A nanobody against the autoproteolytic subunit of DNA polymerase V

The surface we are looking at is a patch of beta strands and neighboring loops, where aromatic side chains lie among charged ones. It belongs to the autoproteolytic subunit of the translesion, error-prone DNA polymerase V from Pseudomonadota, and our binder is a nanobody. Every structure and every verdict here comes from computation, with no affinity measured.

The target sequence: MVQGTVRAGFPSPADDFSVKRHDLNELLITHPSATFFWRVRGTSMLAAGIADGDILVVNRALVPHHGDIVVAEVDNDFTVKYLHKRAGRVKLRAADPTFPDIVFEDAEAQRLVVVGVVTSTIKRFR

The starting nanobody: QVQLQESGGGLEQAGDSLRLSCAASGLTFGNQPAGWFRQAPGKEREFVAYIRWSGGSTYYTNSVKGRFTISRDNAKNTVYLQMNSLKPEDTAVYYCARSEFYGNLRKEEDYDYWGQGTQVTVSS

Co-folded model of the target and the binder:
Amino acid sequence: MVQGTVRAGFPSPADDFSVKRHDLNELLITHPSATFFWRVRGTSMLAAGIADGDILVVNRALVPHHGDIVVAEVDNDFTVKYLHKRAGRVKLRAADPTFPDIVFEDAEAQRLVVVGVVTSTIKRFR
Amino acid sequence: QVQLQESGGGLEQAGDSLRLSCAASGLTFGNQPAGWFRQAPGKEREFVAYIRWSGGSTYYTNSVKGRFTISRDNAKNTVYLQMNSLKPEDTAVYYCARSEFYGNLRKEEDYDYWGQGTQVTVSS
């Protein structure tokens, strides 16, 4: 797994066979059969660095925990939000506090389907 | 390179059924999302239905829910729209579309490849 910043530039293929190259699939995808890519629409997660048009790496094999960013289905609609799961309460929260929380009481917990945990966002500038 | 080709359109009577097909070449549908849109004369193209996974997750606009069924056959690299209980309001050019990514998929900008369209006309 690559730690820190992805660097621009890399050694020429002719320079040295000992130079390790990063395979982005290997770095970003820990569970290939459970991983998919999700196109973001909207701005509710902008403060978390997730902008409209970004591509999310979503892992369905991870157990969602409190504080994770998830893709979730609520009443046949999909959203990208923080998962808050504390003290028996479940809610989805935007990174932008001007968006209302989506709260699930005990009887409504079945309305929420977590599709997967967001592990990375990919920004394309073209 | 990538081409989507709709077929199966035609003239029908209200209450009849019709099945549209969308064959892909140059790329497979696979597990990638596909959808149908339609454009009536003088109107903007509107969302009809999508299917997100092979054999899975479908969604329909309210005016067709219960009457239309989207499906896929990955062995034939083809997506279908079964249209039952046709109404004159269903008259439109129907367009097949495919996306490279998952998502909400209810708007034109959510799709990356488009077919040329097939005319469906429903008379009273």

Numbering is sequential along each chain, with no antibody scheme. At the outset, the binder's CDR3 loop makes most of the contacts, lying along target Phe36 to Arg41, while CDR2 reaches target Phe78. Each step mutates the best design so far, the incumbent, and is compared with it.

We begin in CDR3, where the binder bearing Ser99Arg and Phe101Ser is predicted to stick far worse than the incumbent. Ser99 only grazes target Arg39, but Phe101 rests against Arg39, Ile55 and Arg124. The variant has no reliable placement on the target. Losing the ring could explain that, as could bringing a positive charge toward Arg39.

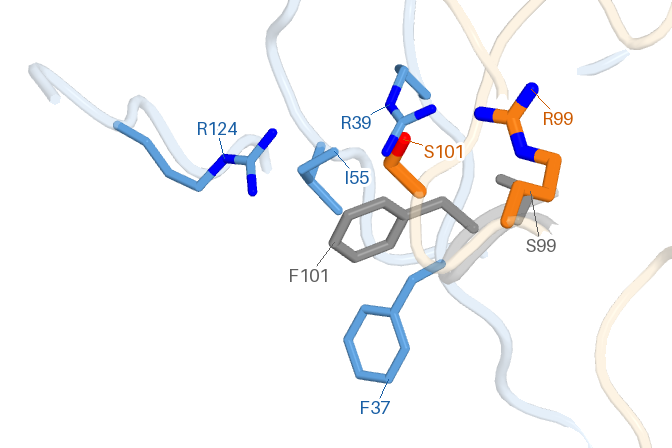
Phe101Ser and Ser99Arg, laid onto the earlier pose near target Arg39, Ile55 and Arg124, with old side chains gray, new ones orange and target residues blue. The close-ups each come from a single predicted structure, whose polar contacts are dashed; the discussion ignores those that don't recur across predictions.

Engineered into the incumbent, Tyr59Leu and Asp110Trp greatly loosen predicted binding, and the pose becomes uncertain. Tyr59, in CDR2, only brushes target Asn76. Asp110, in CDR3, makes a backbone hydrogen bond to target Arg39 and a salt bridge with Arg41. Tryptophan cannot supply that charge, so it is the likelier culprit.

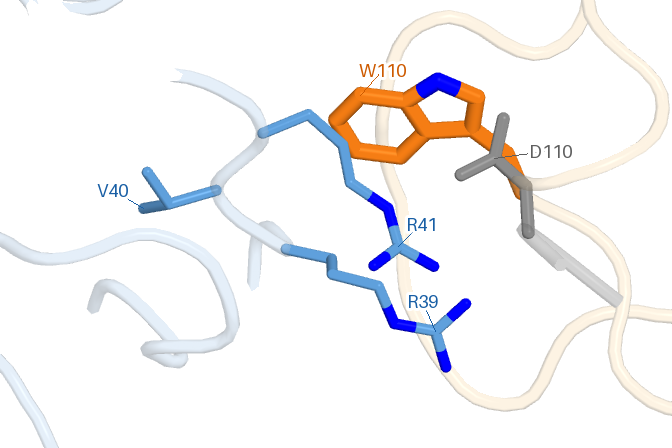
Asp110Trp beside target Arg39, Val40 and Arg41.

Next, variant Phe101Ile with Gly103Gln, scored against the target: a large loss in predicted affinity. No dependable pose emerges. Isoleucine is hydrophobic but lacks phenylalanine's flat face for lying against arginines, and glutamine may crowd the spot where Gly103 skims target Trp38 and Arg39.

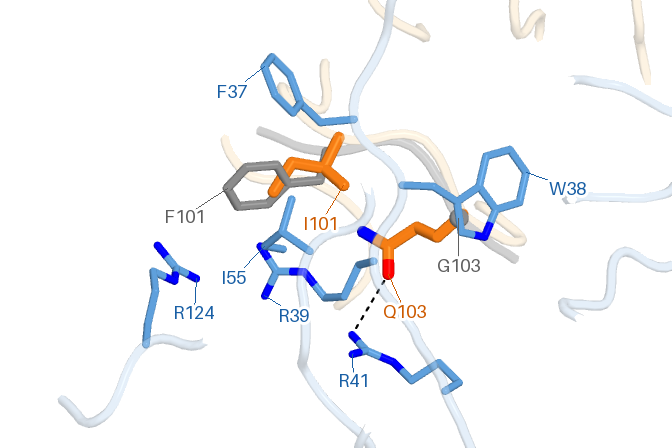
Phe101Ile and Gly103Gln near target Trp38, Arg39, Ile55 and Arg124.

The binder bearing Asn104Ile, Arg106Lys and Glu109Trp, all in CDR3, is expected to stick worse than the incumbent. Ile104 settles on target Phe78, which asparagine hardly reached. Trp109 keeps the backbone hydrogen bond to target Arg41 and adds packing there. Lys106 retains the salt bridge with target Asp77 but drops the hydrogen bond to the Asn76 backbone. So added packing need not mean improvement.

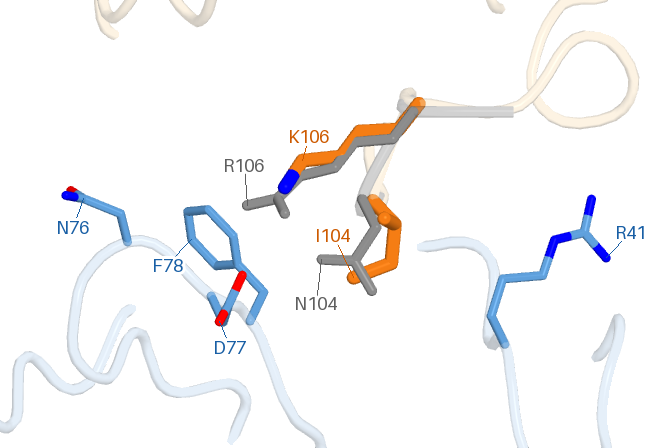
Asn104Ile and Arg106Lys with target Asn76, Asp77 and Phe78.

Together, Arg52Tyr, Phe101Asp and Tyr102Met severely weaken modelled binding and leave no trustworthy pose. Arg52, in CDR2, had leaned on target Phe78. Tyr102 had covered target Phe36 and Trp38 while pairing its backbone with Phe37 and Arg39, much as strands pair in a sheet. Removing the neighboring rings at 101 and 102 plausibly undoes this anchor.

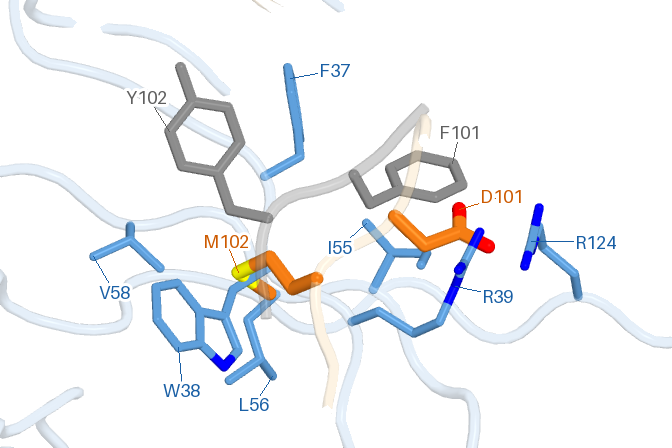
Tyr102Met and Phe101Asp, laid onto the earlier pose by target Phe37, Trp38, Arg39 and Ile55.

Variant Gly55Arg with Asn104Thr shows essentially no change in computed affinity. Binder position 55, in CDR2, has no lasting contact with either residue. Thr104 grazes target Trp38 and Phe78 as asparagine did, and now Arg41 too. With so little gained or lost, we keep the incumbent.

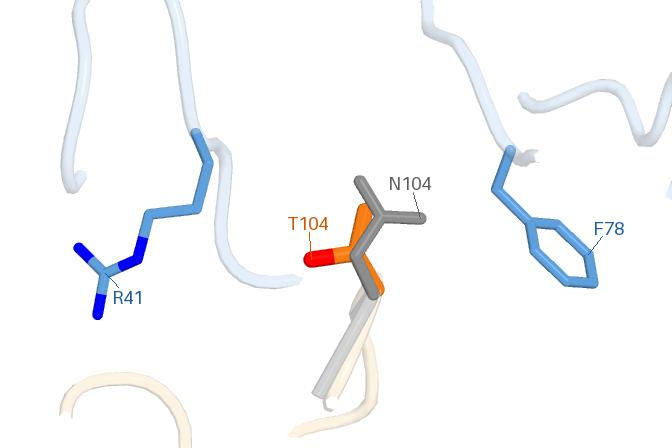
Asn104Thr near target Arg41 and Phe78.

With Arg52Ile, Asp110Trp and Asp112Tyr, the binder is predicted to stick far worse. Besides changing the side chain on target Phe78, this removes the salt bridges from Asp110 to target Arg41 and from Asp112 to Arg39. The model cannot settle on a pose, probably because those arginines lose their acidic partners.

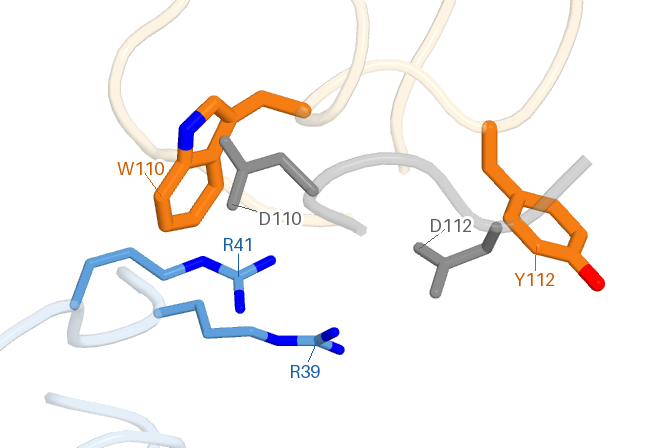
Asp110Trp and Asp112Tyr by target Arg39 and Arg41.

Built into the incumbent, Tyr102Gly and Arg106Glu sharply loosen predicted binding, again without a credible pose. Glycine leaves nothing to cover target Phe36 and Trp38, and makes the paired backbone more flexible. Glutamate puts a negative charge where arginine had bridged to target Asp77. Either could be enough.

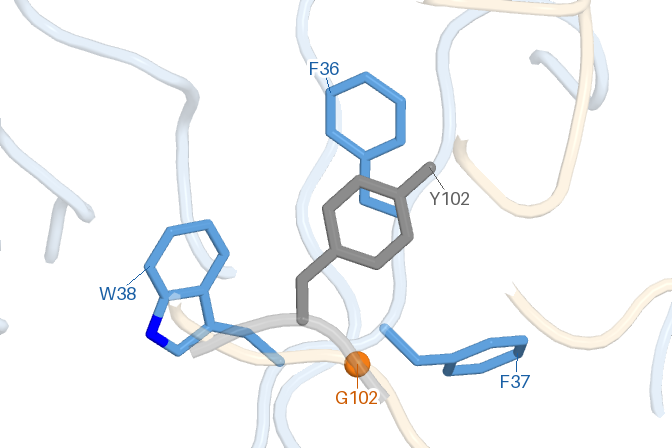
Tyr102Gly against target Phe36, Phe37 and Trp38.

Variant Arg52His with Tyr59Trp, both in CDR2: a gain in predicted affinity. His52 contacts target Trp38 as well as Phe78, while Trp59, like the tyrosine, only skims Asn76. Binder Arg106 loses its hydrogen bond to the Asn76 backbone. A more compact residue at 52 may suit this aromatic patch, though the mutations arrive together. Both go forward in the new incumbent.

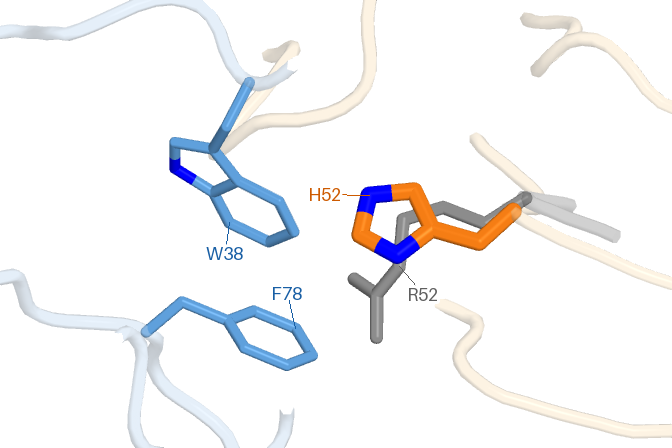
Arg52His with target Trp38 and Phe78.

The binder bearing Trp59Tyr and Arg106Lys should, by the model, stick about as well as that incumbent. The restored tyrosine now hydrogen bonds to target Glu73 and lies against Glu73 and Phe78, and lysine keeps the Asp77 salt bridge. The added contacts bring no clear benefit, but tryptophan looks dispensable. The incumbent stays.

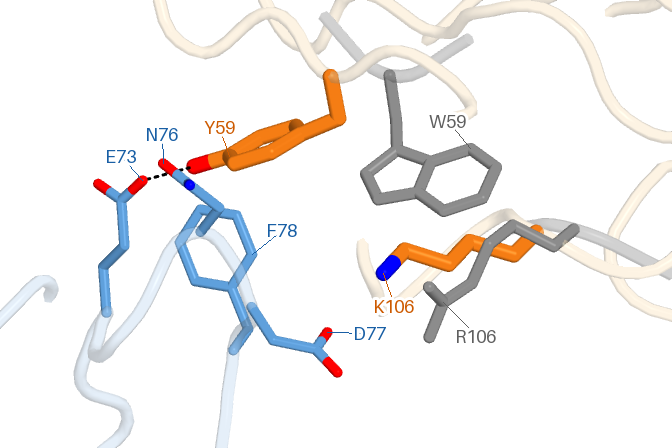
Trp59Tyr and Arg106Lys among target Glu73, Asn76, Asp77 and Phe78.

Introducing Ala34Ser, His52Ile and Trp59Tyr loosens computed binding. Position 34, in CDR1, stays clear of the target. Ile52 holds target Phe78 but misses Trp38, and Tyr59 rests on Asn76. Elsewhere, binder Trp53 reaches target Arg60 and hydrogen bonds return at binder 106 and 109, but Asn104 stops packing on Phe78 and the Asp77 salt bridge opens. With so much shifting, no single cause stands out.

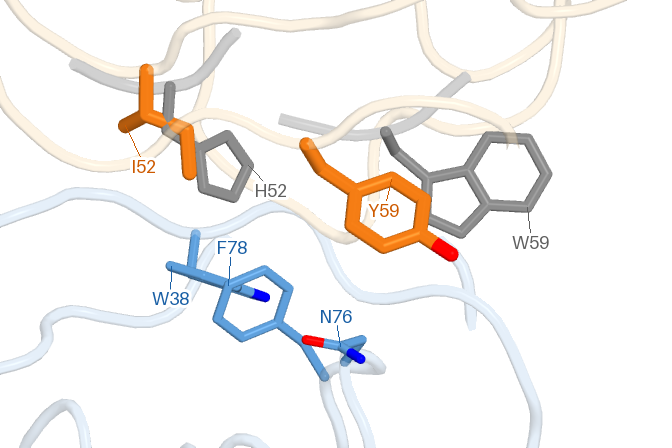
His52Ile and Trp59Tyr near target Trp38, Asn76 and Phe78.

Variant Trp59Tyr with Leu105Gly registers a loss in predicted affinity. Position 59 only grazes target Asn76 either way, and position 105, in CDR3, has no persistent contact. Binder Arg106 regains its bond to the Asn76 backbone, while Asn104 loses one to the Phe78 backbone. The effect may be indirect, through the shape of the loop.

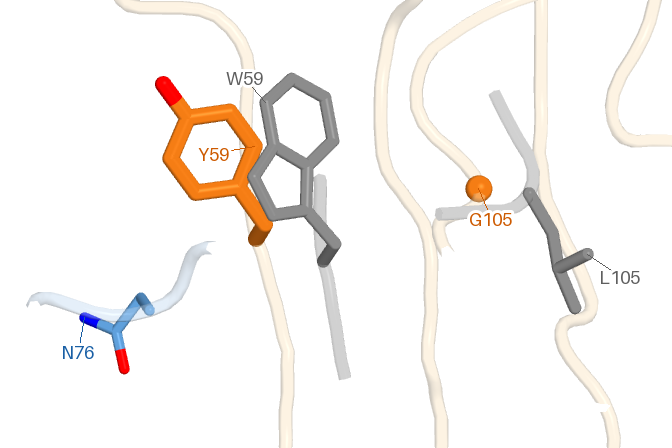
Trp59Tyr and Leu105Gly, with target Asn76.

Carrying Trp59Tyr, Glu100Leu and Arg106Lys, the binder is expected to stick about as well as the incumbent. Tyr59 bonds to target Glu73 and packs across Glu73, Asn76 and Phe78, and Lys106 pairs with Asp77. We saw the same result without Glu100Leu, so this CDR3 position, which stays off the target, seems to matter little.

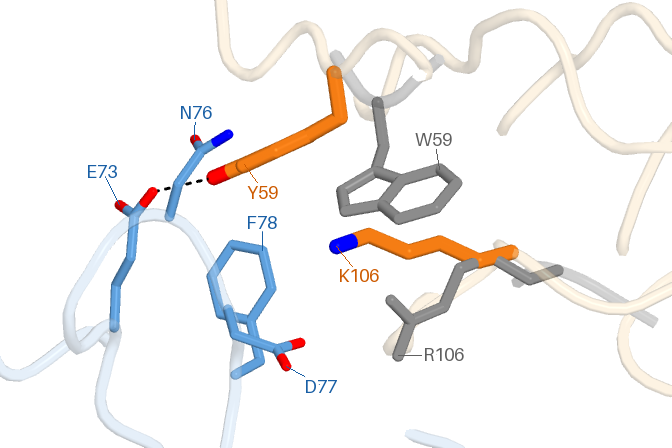
Trp59Tyr and Arg106Lys beside target Glu73, Asn76, Asp77 and Phe78.

Engineered into the incumbent, His52Ile, Trp59Tyr and Leu105Gly tighten predicted binding. Ile52 touches both target Trp38 and Phe78, Tyr59 bonds to Glu73 and packs on Glu73, Asn76 and Phe78, and Gly105 makes no steady contact. Binder Trp53 gains target Val115, while Arg106 trades the Asp77 salt bridge for the Asn76 backbone.

Trp59Tyr and Leu105Gly lost ground without His52Ile, so isoleucine makes the difference here, perhaps by helping CDR2 sit on the aromatic patch. Yet it was also in the weaker Ala34Ser variant, so its value appears to depend on context. All three mutations enter the incumbent.

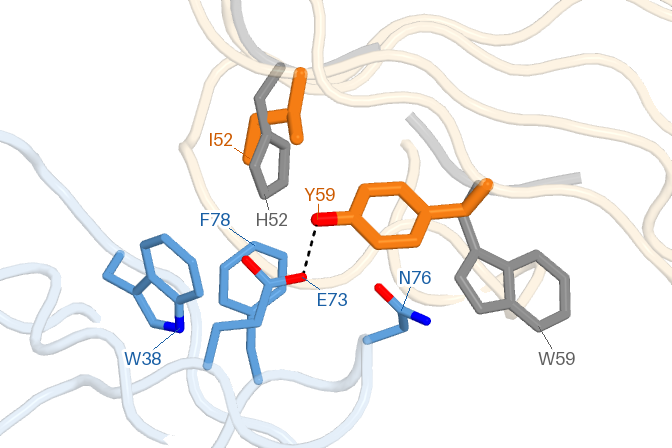
Trp59Tyr and His52Ile with target Trp38, Glu73, Asn76 and Phe78.

Variant Trp53Met, Tyr111Asp and Asp112Trp: a steep loss in modelled affinity, with no convincing pose. Trp53, in CDR2, had spanned target Phe36, Trp38, Phe78 and Val115, a broad surface for slender methionine to cover. Tyr111 had only brushed target Arg39, but Asp112 had formed a salt bridge with it. An aspartate next door does not rescue the design.

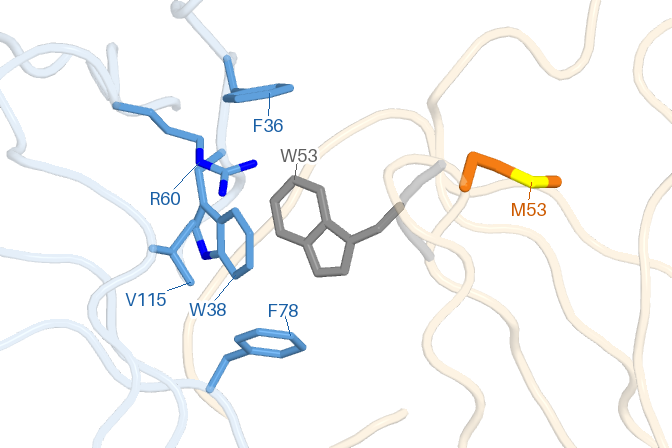
Trp53Met, laid onto the earlier pose among target Phe36, Trp38, Phe78 and Val115.

The binder bearing Arg106Lys and Glu109Met is predicted to stick better than the incumbent. Lys106 keeps the bond to the target's Asn76 backbone and restores the Asp77 salt bridge. Met109 lies against target Arg41, where glutamate had merely grazed Arg39, although binder Ile52 slips off Trp38. Lysine appeared in neutral and weaker variants, and tryptophan at 109 also packed on Arg41 in a weaker one, so neither contact alone explains the gain. Both mutations go forward.

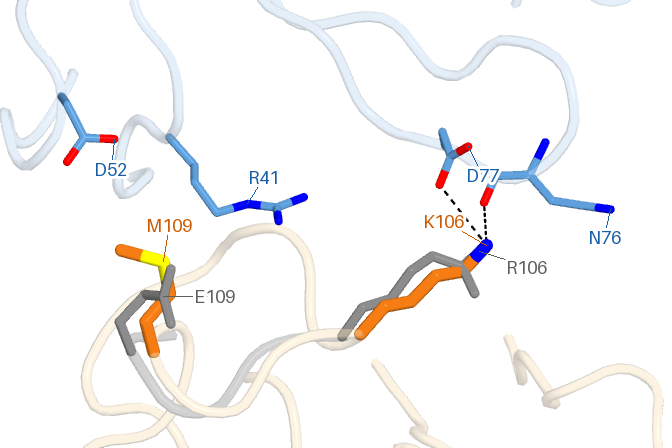
Arg106Lys and Glu109Met near target Arg41, Asn76 and Asp77.

Adding Trp53Tyr, Tyr59Phe and Tyr102Arg greatly loosens predicted binding. Tyr53 loses hold of the hydrophobic patch that tryptophan covered. Phe59 keeps its packing but has no hydroxyl for target Glu73. Arg102 preserves the packing and backbone pairing, yet brings a positive charge close to target Arg60, and binder Lys106 loses Asp77. Each change may contribute.

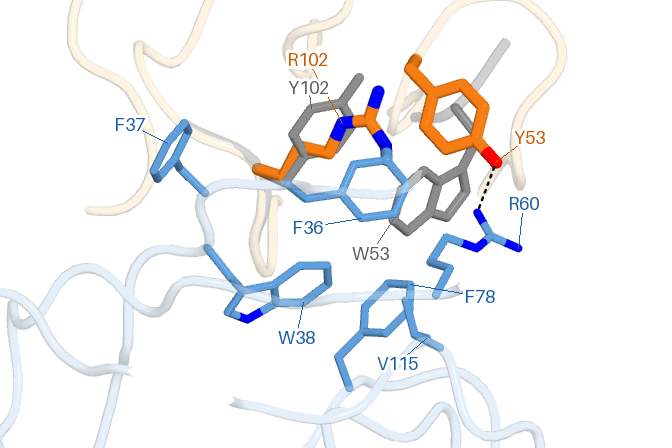
Tyr102Arg and Trp53Tyr among target Phe36, Trp38, Arg60, Phe78 and Val115.

The best design overall therefore carries Arg52Ile, Leu105Gly, Arg106Lys and Glu109Met, with tyrosine back at 59. Its modelled interface is confident, and it is predicted to bind far better than the start.

Its sequence: QVQLQESGGGLEQAGDSLRLSCAASGLTFGNQPAGWFRQAPGKEREFVAYIIWSGGSTYYTNSVKGRFTISRDNAKNTVYLQMNSLKPEDTAVYYCARSEFYGNGKKEMDYDYWGQGTQVTVSS

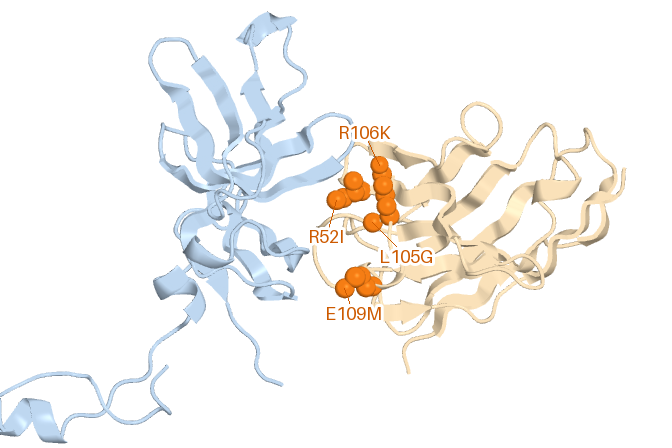
The whole final complex, target pale blue and binder pale orange, with side chains that differ from the start as orange spheres.

So what does this target want? The predictions favor an aromatic core in the binder: Trp53 over target Phe36, Trp38, Phe78 and Val115, Phe101 against Arg39, Ile55 and Arg124, and Tyr102 on Phe36 and Trp38, its backbone paired with the target strand. They also favor acids at binder 110 and 112, facing target Arg41 and Arg39. Every variant that replaces one of these fares far worse, though always alongside other mutations.

Around that core, the predictions favor a compact residue at binder 52, Tyr59 reaching target Glu73, Asn104 bonding to the Phe78 backbone, a positive side chain at 106 for Asp77, and Met109 along Arg41. They argue against shrinking the core rings, swapping the acids for bulky aromatics, or placing like charges near target Arg60 or Asp77. That last caution is not absolute, since binder Lys107 rests against target Arg41 even in the best design.